# Tuning a minibinder against a C_GCAxxG_C_C family protein

The target is a C_GCAxxG_C_C family protein from Desulfovibrionaceae, or possibly one domain of it. The binding site is mostly helical, bringing together the start of the chain and a stretch near its end.

Target sequence: MSCAQALATTYADLVGLREEQAKALASGFGLGMGRKQTCGALTVALMLSGLAGKGDACASLMDAFEKEMGSTQCAFFVDQFGYSRCRDLLRFVSRQLNERAFG

The starting design is an 80-residue minibinder: SRHKRIMRVYKRLRRIVEREGRKNPRSKSAIEMKYLLNTVLMYIDMEEYENVKGAMEDLIAVLPEEDREEVYQEMLEAFQ

The predicted pose of the binder on its target:
Amino acid sequence: MSCAQALATTYADLVGLREEQAKALASGFGLGMGRKQTCGALTVALMLSGLAGKGDACASLMDAFEKEMGSTQCAFFVDQFGYSRCRDLLRFVSRQLNERAFG
Amino acid sequence: SRHKRIMRVYKRLRRIVEREGRKNPRSKSAIEMKYLLNTVLMYIDMEEYENVKGAMEDLIAVLPEEDREEVYQEMLEAFQ
């Protein structure tokens, strides 16, 4: 299970997806789409926002993530810290989702 | 094995989180427990065992108080 899948399955019921659908959809976004690019948890958070009818706030979420965590890119975290920051990224993104889309 | 002991603790945690999710699946508390449980499994699957312990501690801290002590001791034993 990747960070992208961890977030997607957490919210699957809330957005009308089955768990296997959420895992499949998120499977391409682990490790920053396999290239250490945009954090998979952040990408999935944008998709979940869209399913919740809040997709127009995507730039705001990207800005908040970058401001609080220092980068949107997986490489920034993995190259410096390995995977130890991934749980912090998941925590931040989940809190943002709850405030913005599922409150 | 260490993996098997850790998986036993994960399964215990999963049972607690699923019980709490059935009570109020849309609550912030239930959602928090669920992403924390998924974080534990993510680190187990990656074989990041030092990070598994930290993720378990984060989850245990938000469980109902009556569940915390026993599962915390099980975690400590699994990481011996």

Each variant is compared with the parent sequence, meaning the best design so far, and mutations always refer to the binder. All structures and outcomes here come from computational prediction, with no laboratory measurement behind them.

## 1. Y43L

Y43, on the binder's second helix, lies against target Y83 and R87 and hydrogen-bonds to their backbone. Does Y43L bring stronger binding?

No, predicted binding weakens sharply. Leucine finds no stable contact, and binder T39 and N51 lose touch with target L90 and S84, respectively. It probably lacks the reach of tyrosine, and it has no hydroxyl for hydrogen bonding.

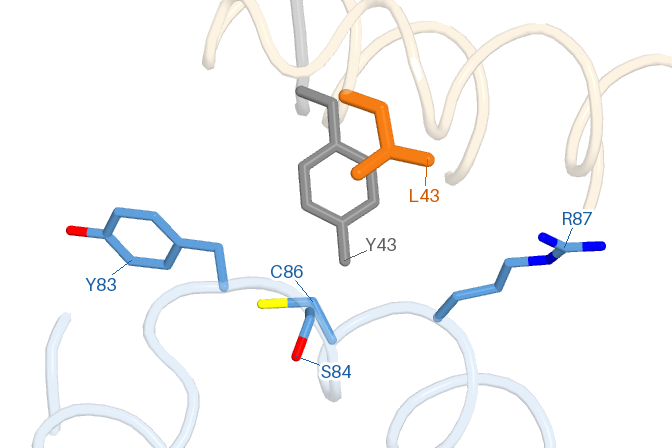
Y43L near target Y83, S84, C86 and R87, with the old side chain in gray, the new one in orange and target residues in blue. In every panel, a dashed line is a polar contact in that particular model; the text goes by what most predictions agree on, which may be fewer bonds.

## 2. I31L/K34N/M46W

Binder I31 touches target Y11 and L14, while K34 meets target T10 and M46 meets target Y83. Would I31L/K34N/M46W be worth keeping?

No, modelled binding declines. L31 retains its partners and W46 adds a hydrogen bond to the backbone of target M1, but N34 only grazes T10. The shorter side chain at 34 may be responsible, though the mutations cannot be judged separately.

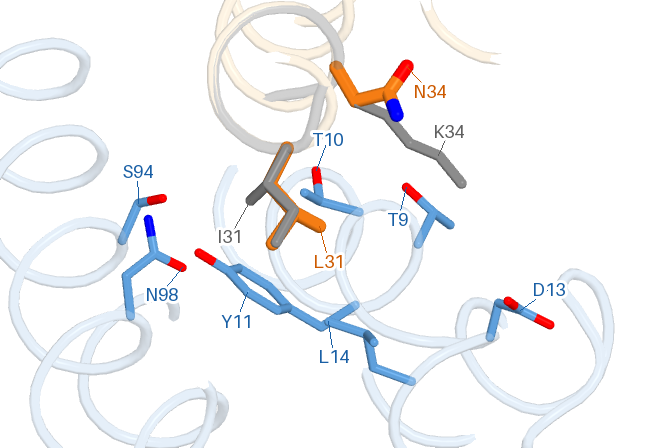
I31L and K34N, with target residues including T10, Y11 and L14.

## 3. S29A

Binder S29 sits in the second helix without a lasting target contact. What is the expected effect of S29A?

Essentially none, so the parent sequence stays. Alanine does not engage the target either, which likely explains the indifference.

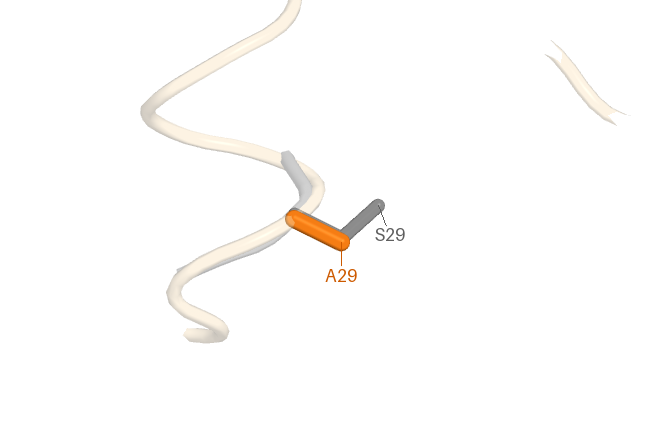
S29A, with no target residue near enough to draw.

## 4. Y43V

Y43V puts a small, branched side chain where the binder's tyrosine packs and hydrogen-bonds with target Y83 and R87. Gain, loss or wash?

A large predicted loss. V43 has no consistent hold on the target, and binder N51 parts from target S84. As with leucine, hydrophobicity alone seems a poor substitute for the ring and its hydroxyl.

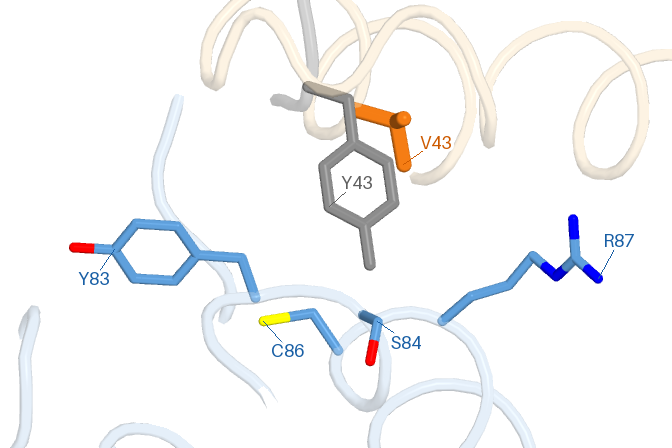
Y43V beside target Y83, S84, C86 and R87.

## 5. M42H

Binder M42, in the second helix, nestles among target S2, C3 and L90. Does M42H strengthen binding?

No, computed binding is far weaker. Histidine keeps S2 and C3, reaches target C86 and hydrogen-bonds to the backbone of target M1, but gives up L90. A flexible, nonpolar chain probably suits this spot better than a polar ring.

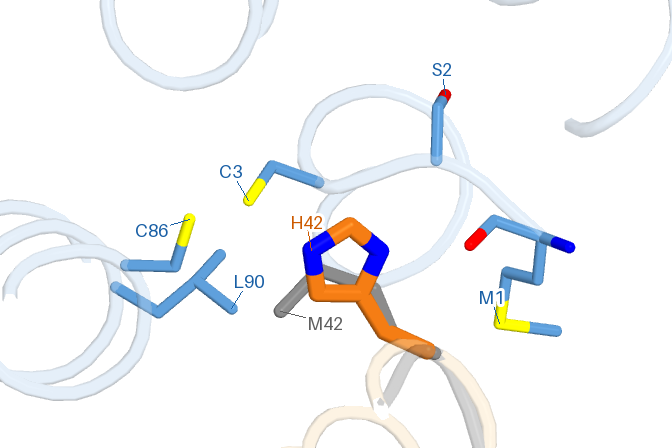
M42H among target M1, S2, C3, C86 and L90.

## 6. Y35V

Binder Y35, also in the second helix, rests on target T10, R91 and S94. Is Y35V worth adopting?

Yes, predicted binding improves greatly, and this becomes the parent sequence. Valine keeps T10 and S94 while releasing R91. Binder E32 now forms salt bridges with target R91 and R95, and binder I31 reaches target N98. The bulky ring may have been obstructing a closer fit and this pairing of charges.

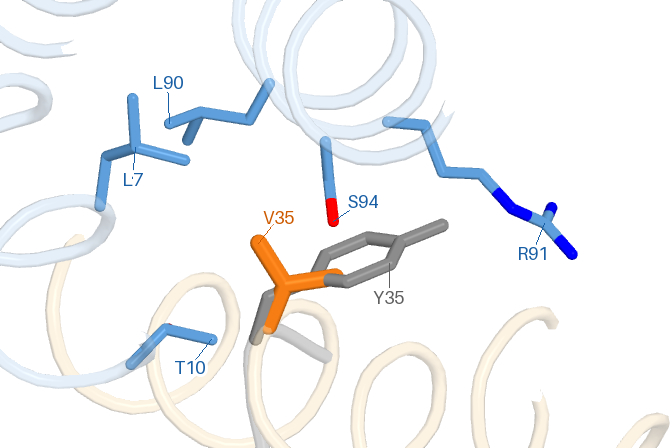
Y35V with target L7, T10, L90, R91 and S94.

## 7. K28D/L36I/F79Y

In the binder's second helix, K28 touches target N98 and L36 touches target R91; F79, in the fourth, has no regular partner on the target. What should we expect from K28D/L36I/F79Y?

Stronger predicted binding, so all three mutations join the parent sequence. D28 scarcely reaches N98, I36 stays on R91, Y79 remains off the interface, and binder V35 gains target L90. The helix may settle more snugly, but no single mutation can take the credit.

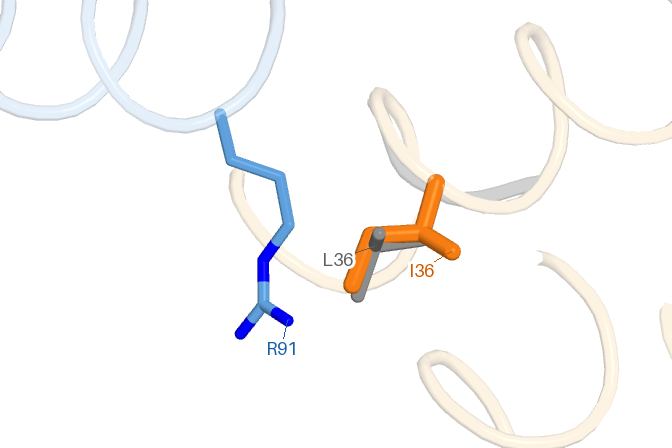
L36I next to target R91.

## 8. M42K

Binder M42 now contacts target M1, S2, C3 and L90. Is M42K a gain, a loss or a wash?

A loss in the model. Lysine trades L90 for target C86, and binder N38 slips off target M1. Histidine also gave up L90, suggesting that this hydrophobic contact matters and that polar groups sit poorly here.

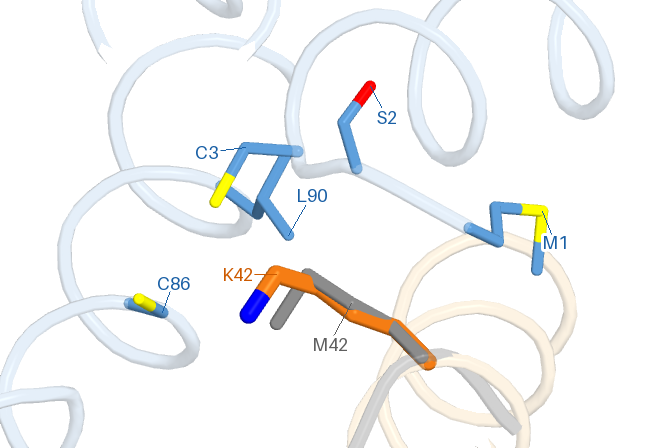
M42K among target M1, S2, C3, C86 and L90.

## 9. V35L/N38D/N51F

Binder V35 meets target T10, L90 and S94. Binder N38 touches target M1 and A6 and hydrogen-bonds to T9, T10 and the A6 backbone, while N51, in the binder's third helix, touches target S84. Does V35L/N38D/N51F tighten binding?

No, predicted binding falls steeply. L35 adds target R91 and F51 adds target Y83, but D38 loses M1 and the bond to the A6 backbone, while still bonding to the threonines. Aspartate cannot donate a hydrogen bond as asparagine does, which is one plausible cause; extra bulk at 35 is another.

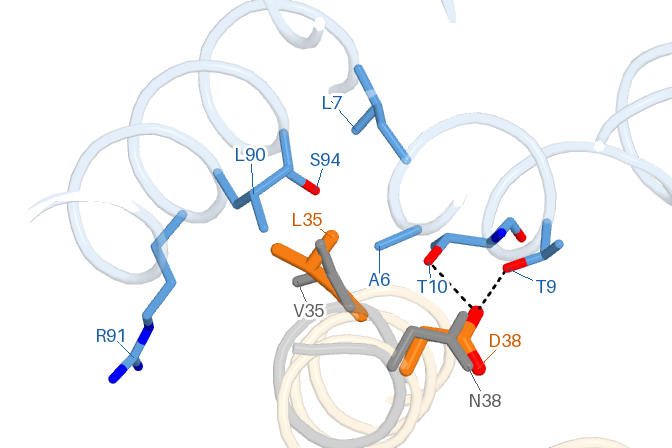
N38D and V35L, with target residues including A6, T9, T10 and R91.

## 10. R26M/E32M/K34Y

R26, in a binder loop, leans on target L14; E32 pairs with target R91 and R95; and K34 touches target T10. Would R26M/E32M/K34Y earn a place in the design?

No, computed binding declines. M26 keeps L14, but M32 merely rests against R91 and Y34 hardly meets T10. Losing the salt bridges is a likely cost, although this variant does not isolate it.

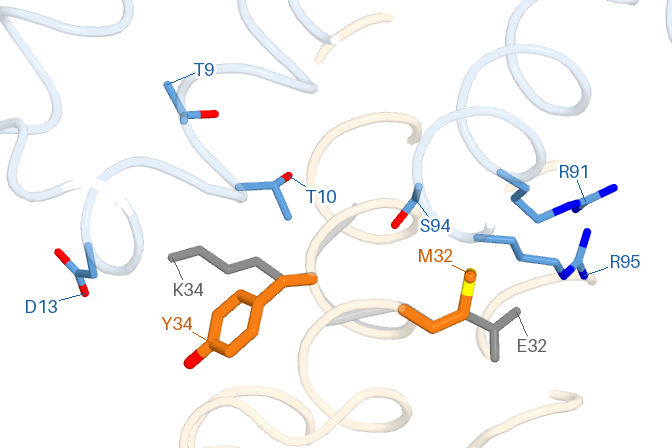
E32M and K34Y, with target residues including T10, R91 and R95.

## 11. Y43P

Binder Y43 still holds target Y83 and R87 through packing and backbone hydrogen bonds. How is Y43P expected to affect binding?

It is expected to diminish binding greatly. Proline makes no lasting contact, and binder V35, T39 and M42 all lose target L90, even as A55 and D58 settle against target R87. Besides removing the tyrosine, proline may distort the helix.

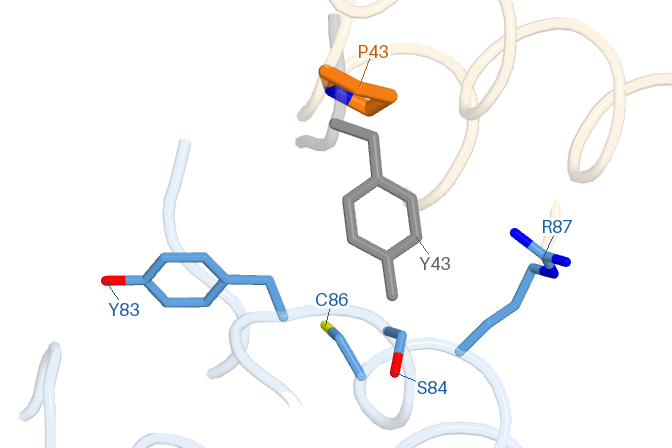
Y43P beside target Y83, S84, C86 and R87.

## 12. V35P/L41M/D58E

Binder V35 sits against target T10, L90 and S94, and L41 against target M1. In the binder's third helix, D58 forms salt bridges with target R87 and R91, close to the like-charged target D88. Gain, loss or wash for V35P/L41M/D58E?

A heavy predicted loss. M41 and E58 preserve the earlier contacts, but P35 loses L90. Binder R26 and I31 also leave target L14, and I31 leaves target Y11. Proline disturbing this end of the helix is a reasonable but unproven explanation.

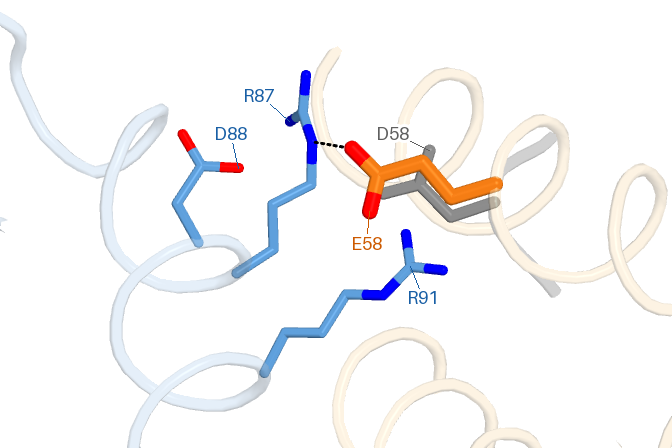
D58E facing target R87, D88 and R91.

## 13. I31F/N38M/T39L

Binder I31 contacts target Y11, L14 and N98; N38 hydrogen-bonds to target A6, T9 and T10; and T39 touches target R87 and L90. Does I31F/N38M/T39L bind more strongly than the parent sequence?

No, modelled binding is much weaker. M38 packs without hydrogen bonding, F31 loses N98, and L39 adds target C86. Binder M42 loses L90, and binder D45 loses its bond to target M1. Missing hydrogen bonds and crowding by larger side chains could both contribute.

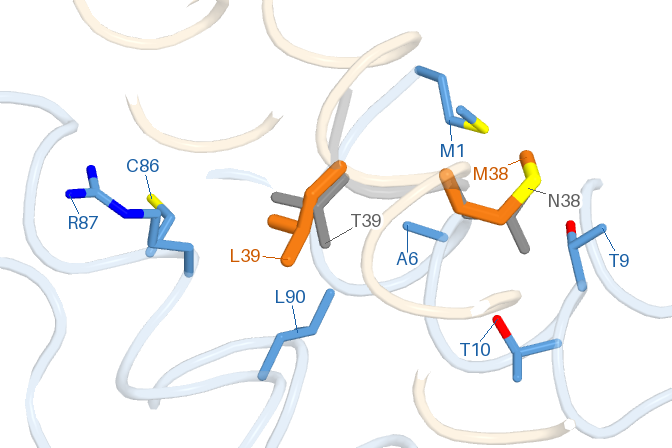
N38M and T39L, with target residues including A6, T9, T10, C86 and L90.

## 14. E47R

Binder E47 lies in a loop and has no persistent contact with the target. Is E47R worth keeping?

Not especially; predicted binding barely changes, and it is left out. Arginine finds no partner either, so the reversed charge probably faces solvent.

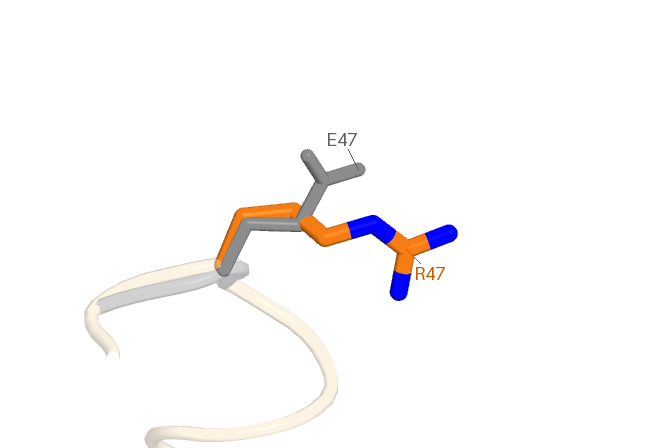
E47R, with no target residue close enough to show.

## 15. R26M/E48Q/D58S

Binder loop residues R26 and E48 touch target L14 and Y83, respectively, and binder D58 pairs with target R87 and R91. What is R26M/E48Q/D58S likely to do?

It is predicted to weaken binding. M26 and Q48 maintain their packing, whereas S58 only brushes the arginines. The lost salt bridges plausibly outweigh any relief from repulsion by target D88, though the other mutations may share the blame.

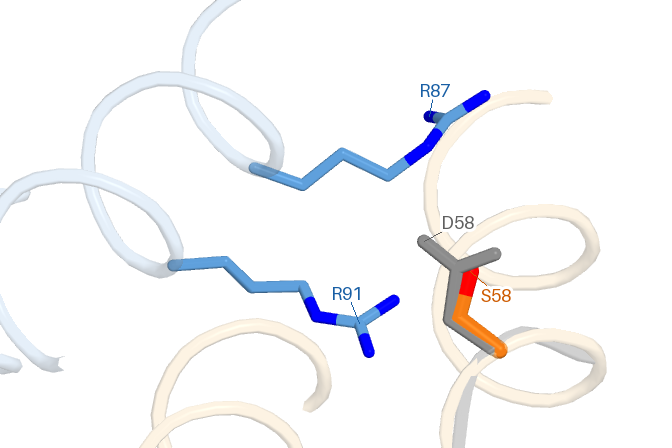
D58S facing target R87 and R91.

## 16. E77R

E77, in the binder's fourth helix, makes no stable target contact. Is E77R a gain, a loss or a wash?

A predicted wash, leaving the parent sequence unchanged. R77 also stays out of the interface, which is presumably why its charge matters little.

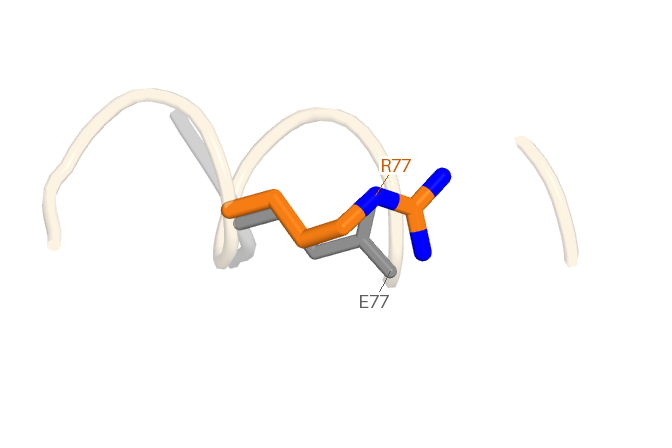
E77R, with no target residue within drawing range.

## What this target wants from a binder

The best design is variant 7, which carries K28D/Y35V/L36I/F79Y. It is predicted to bind far better than the start, with a confidently modelled interface.

Its sequence: SRHKRIMRVYKRLRRIVEREGRKNPRSDSAIEMKVILNTVLMYIDMEEYENVKGAMEDLIAVLPEEDREEVYQEMLEAYQ

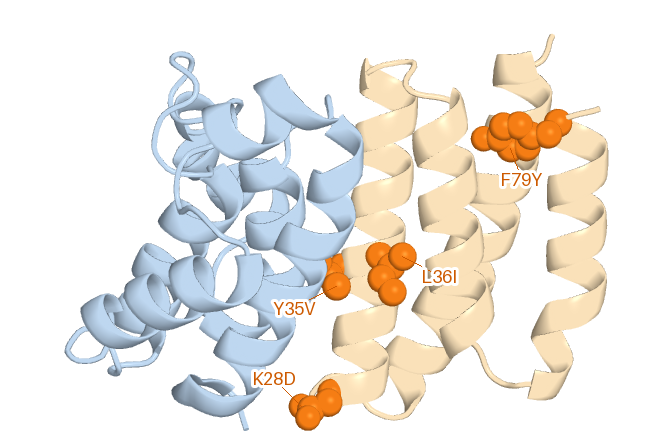
The final complex, with the target pale blue, the binder pale orange and side chains that differ from the start as orange spheres.

The predictions favor an interface carried by the binder's second helix. Single mutations give the clearest lessons: tyrosine at 43 to pack and hydrogen-bond with target Y83 and R87, methionine at 42 between the target's N-terminus and L90, and compact valine in place of tyrosine at 35.

Combined mutations suggest, less firmly, keeping asparagine at 38 for hydrogen bonds to target A6, T9 and T10, and acidic residues at 32 and 58 opposite the patch of target R87, R91 and R95. Binder I31, K34, I36 and T39 supply the surrounding packing.

The predictions argue against aliphatic replacements at 43, histidine or lysine at 42, and proline within the contact helix. Extra bulk deserves caution, since several variants add contacts yet fare worse. Mutations at binder 29, 47 and 77, outside the interface, offer little predicted benefit.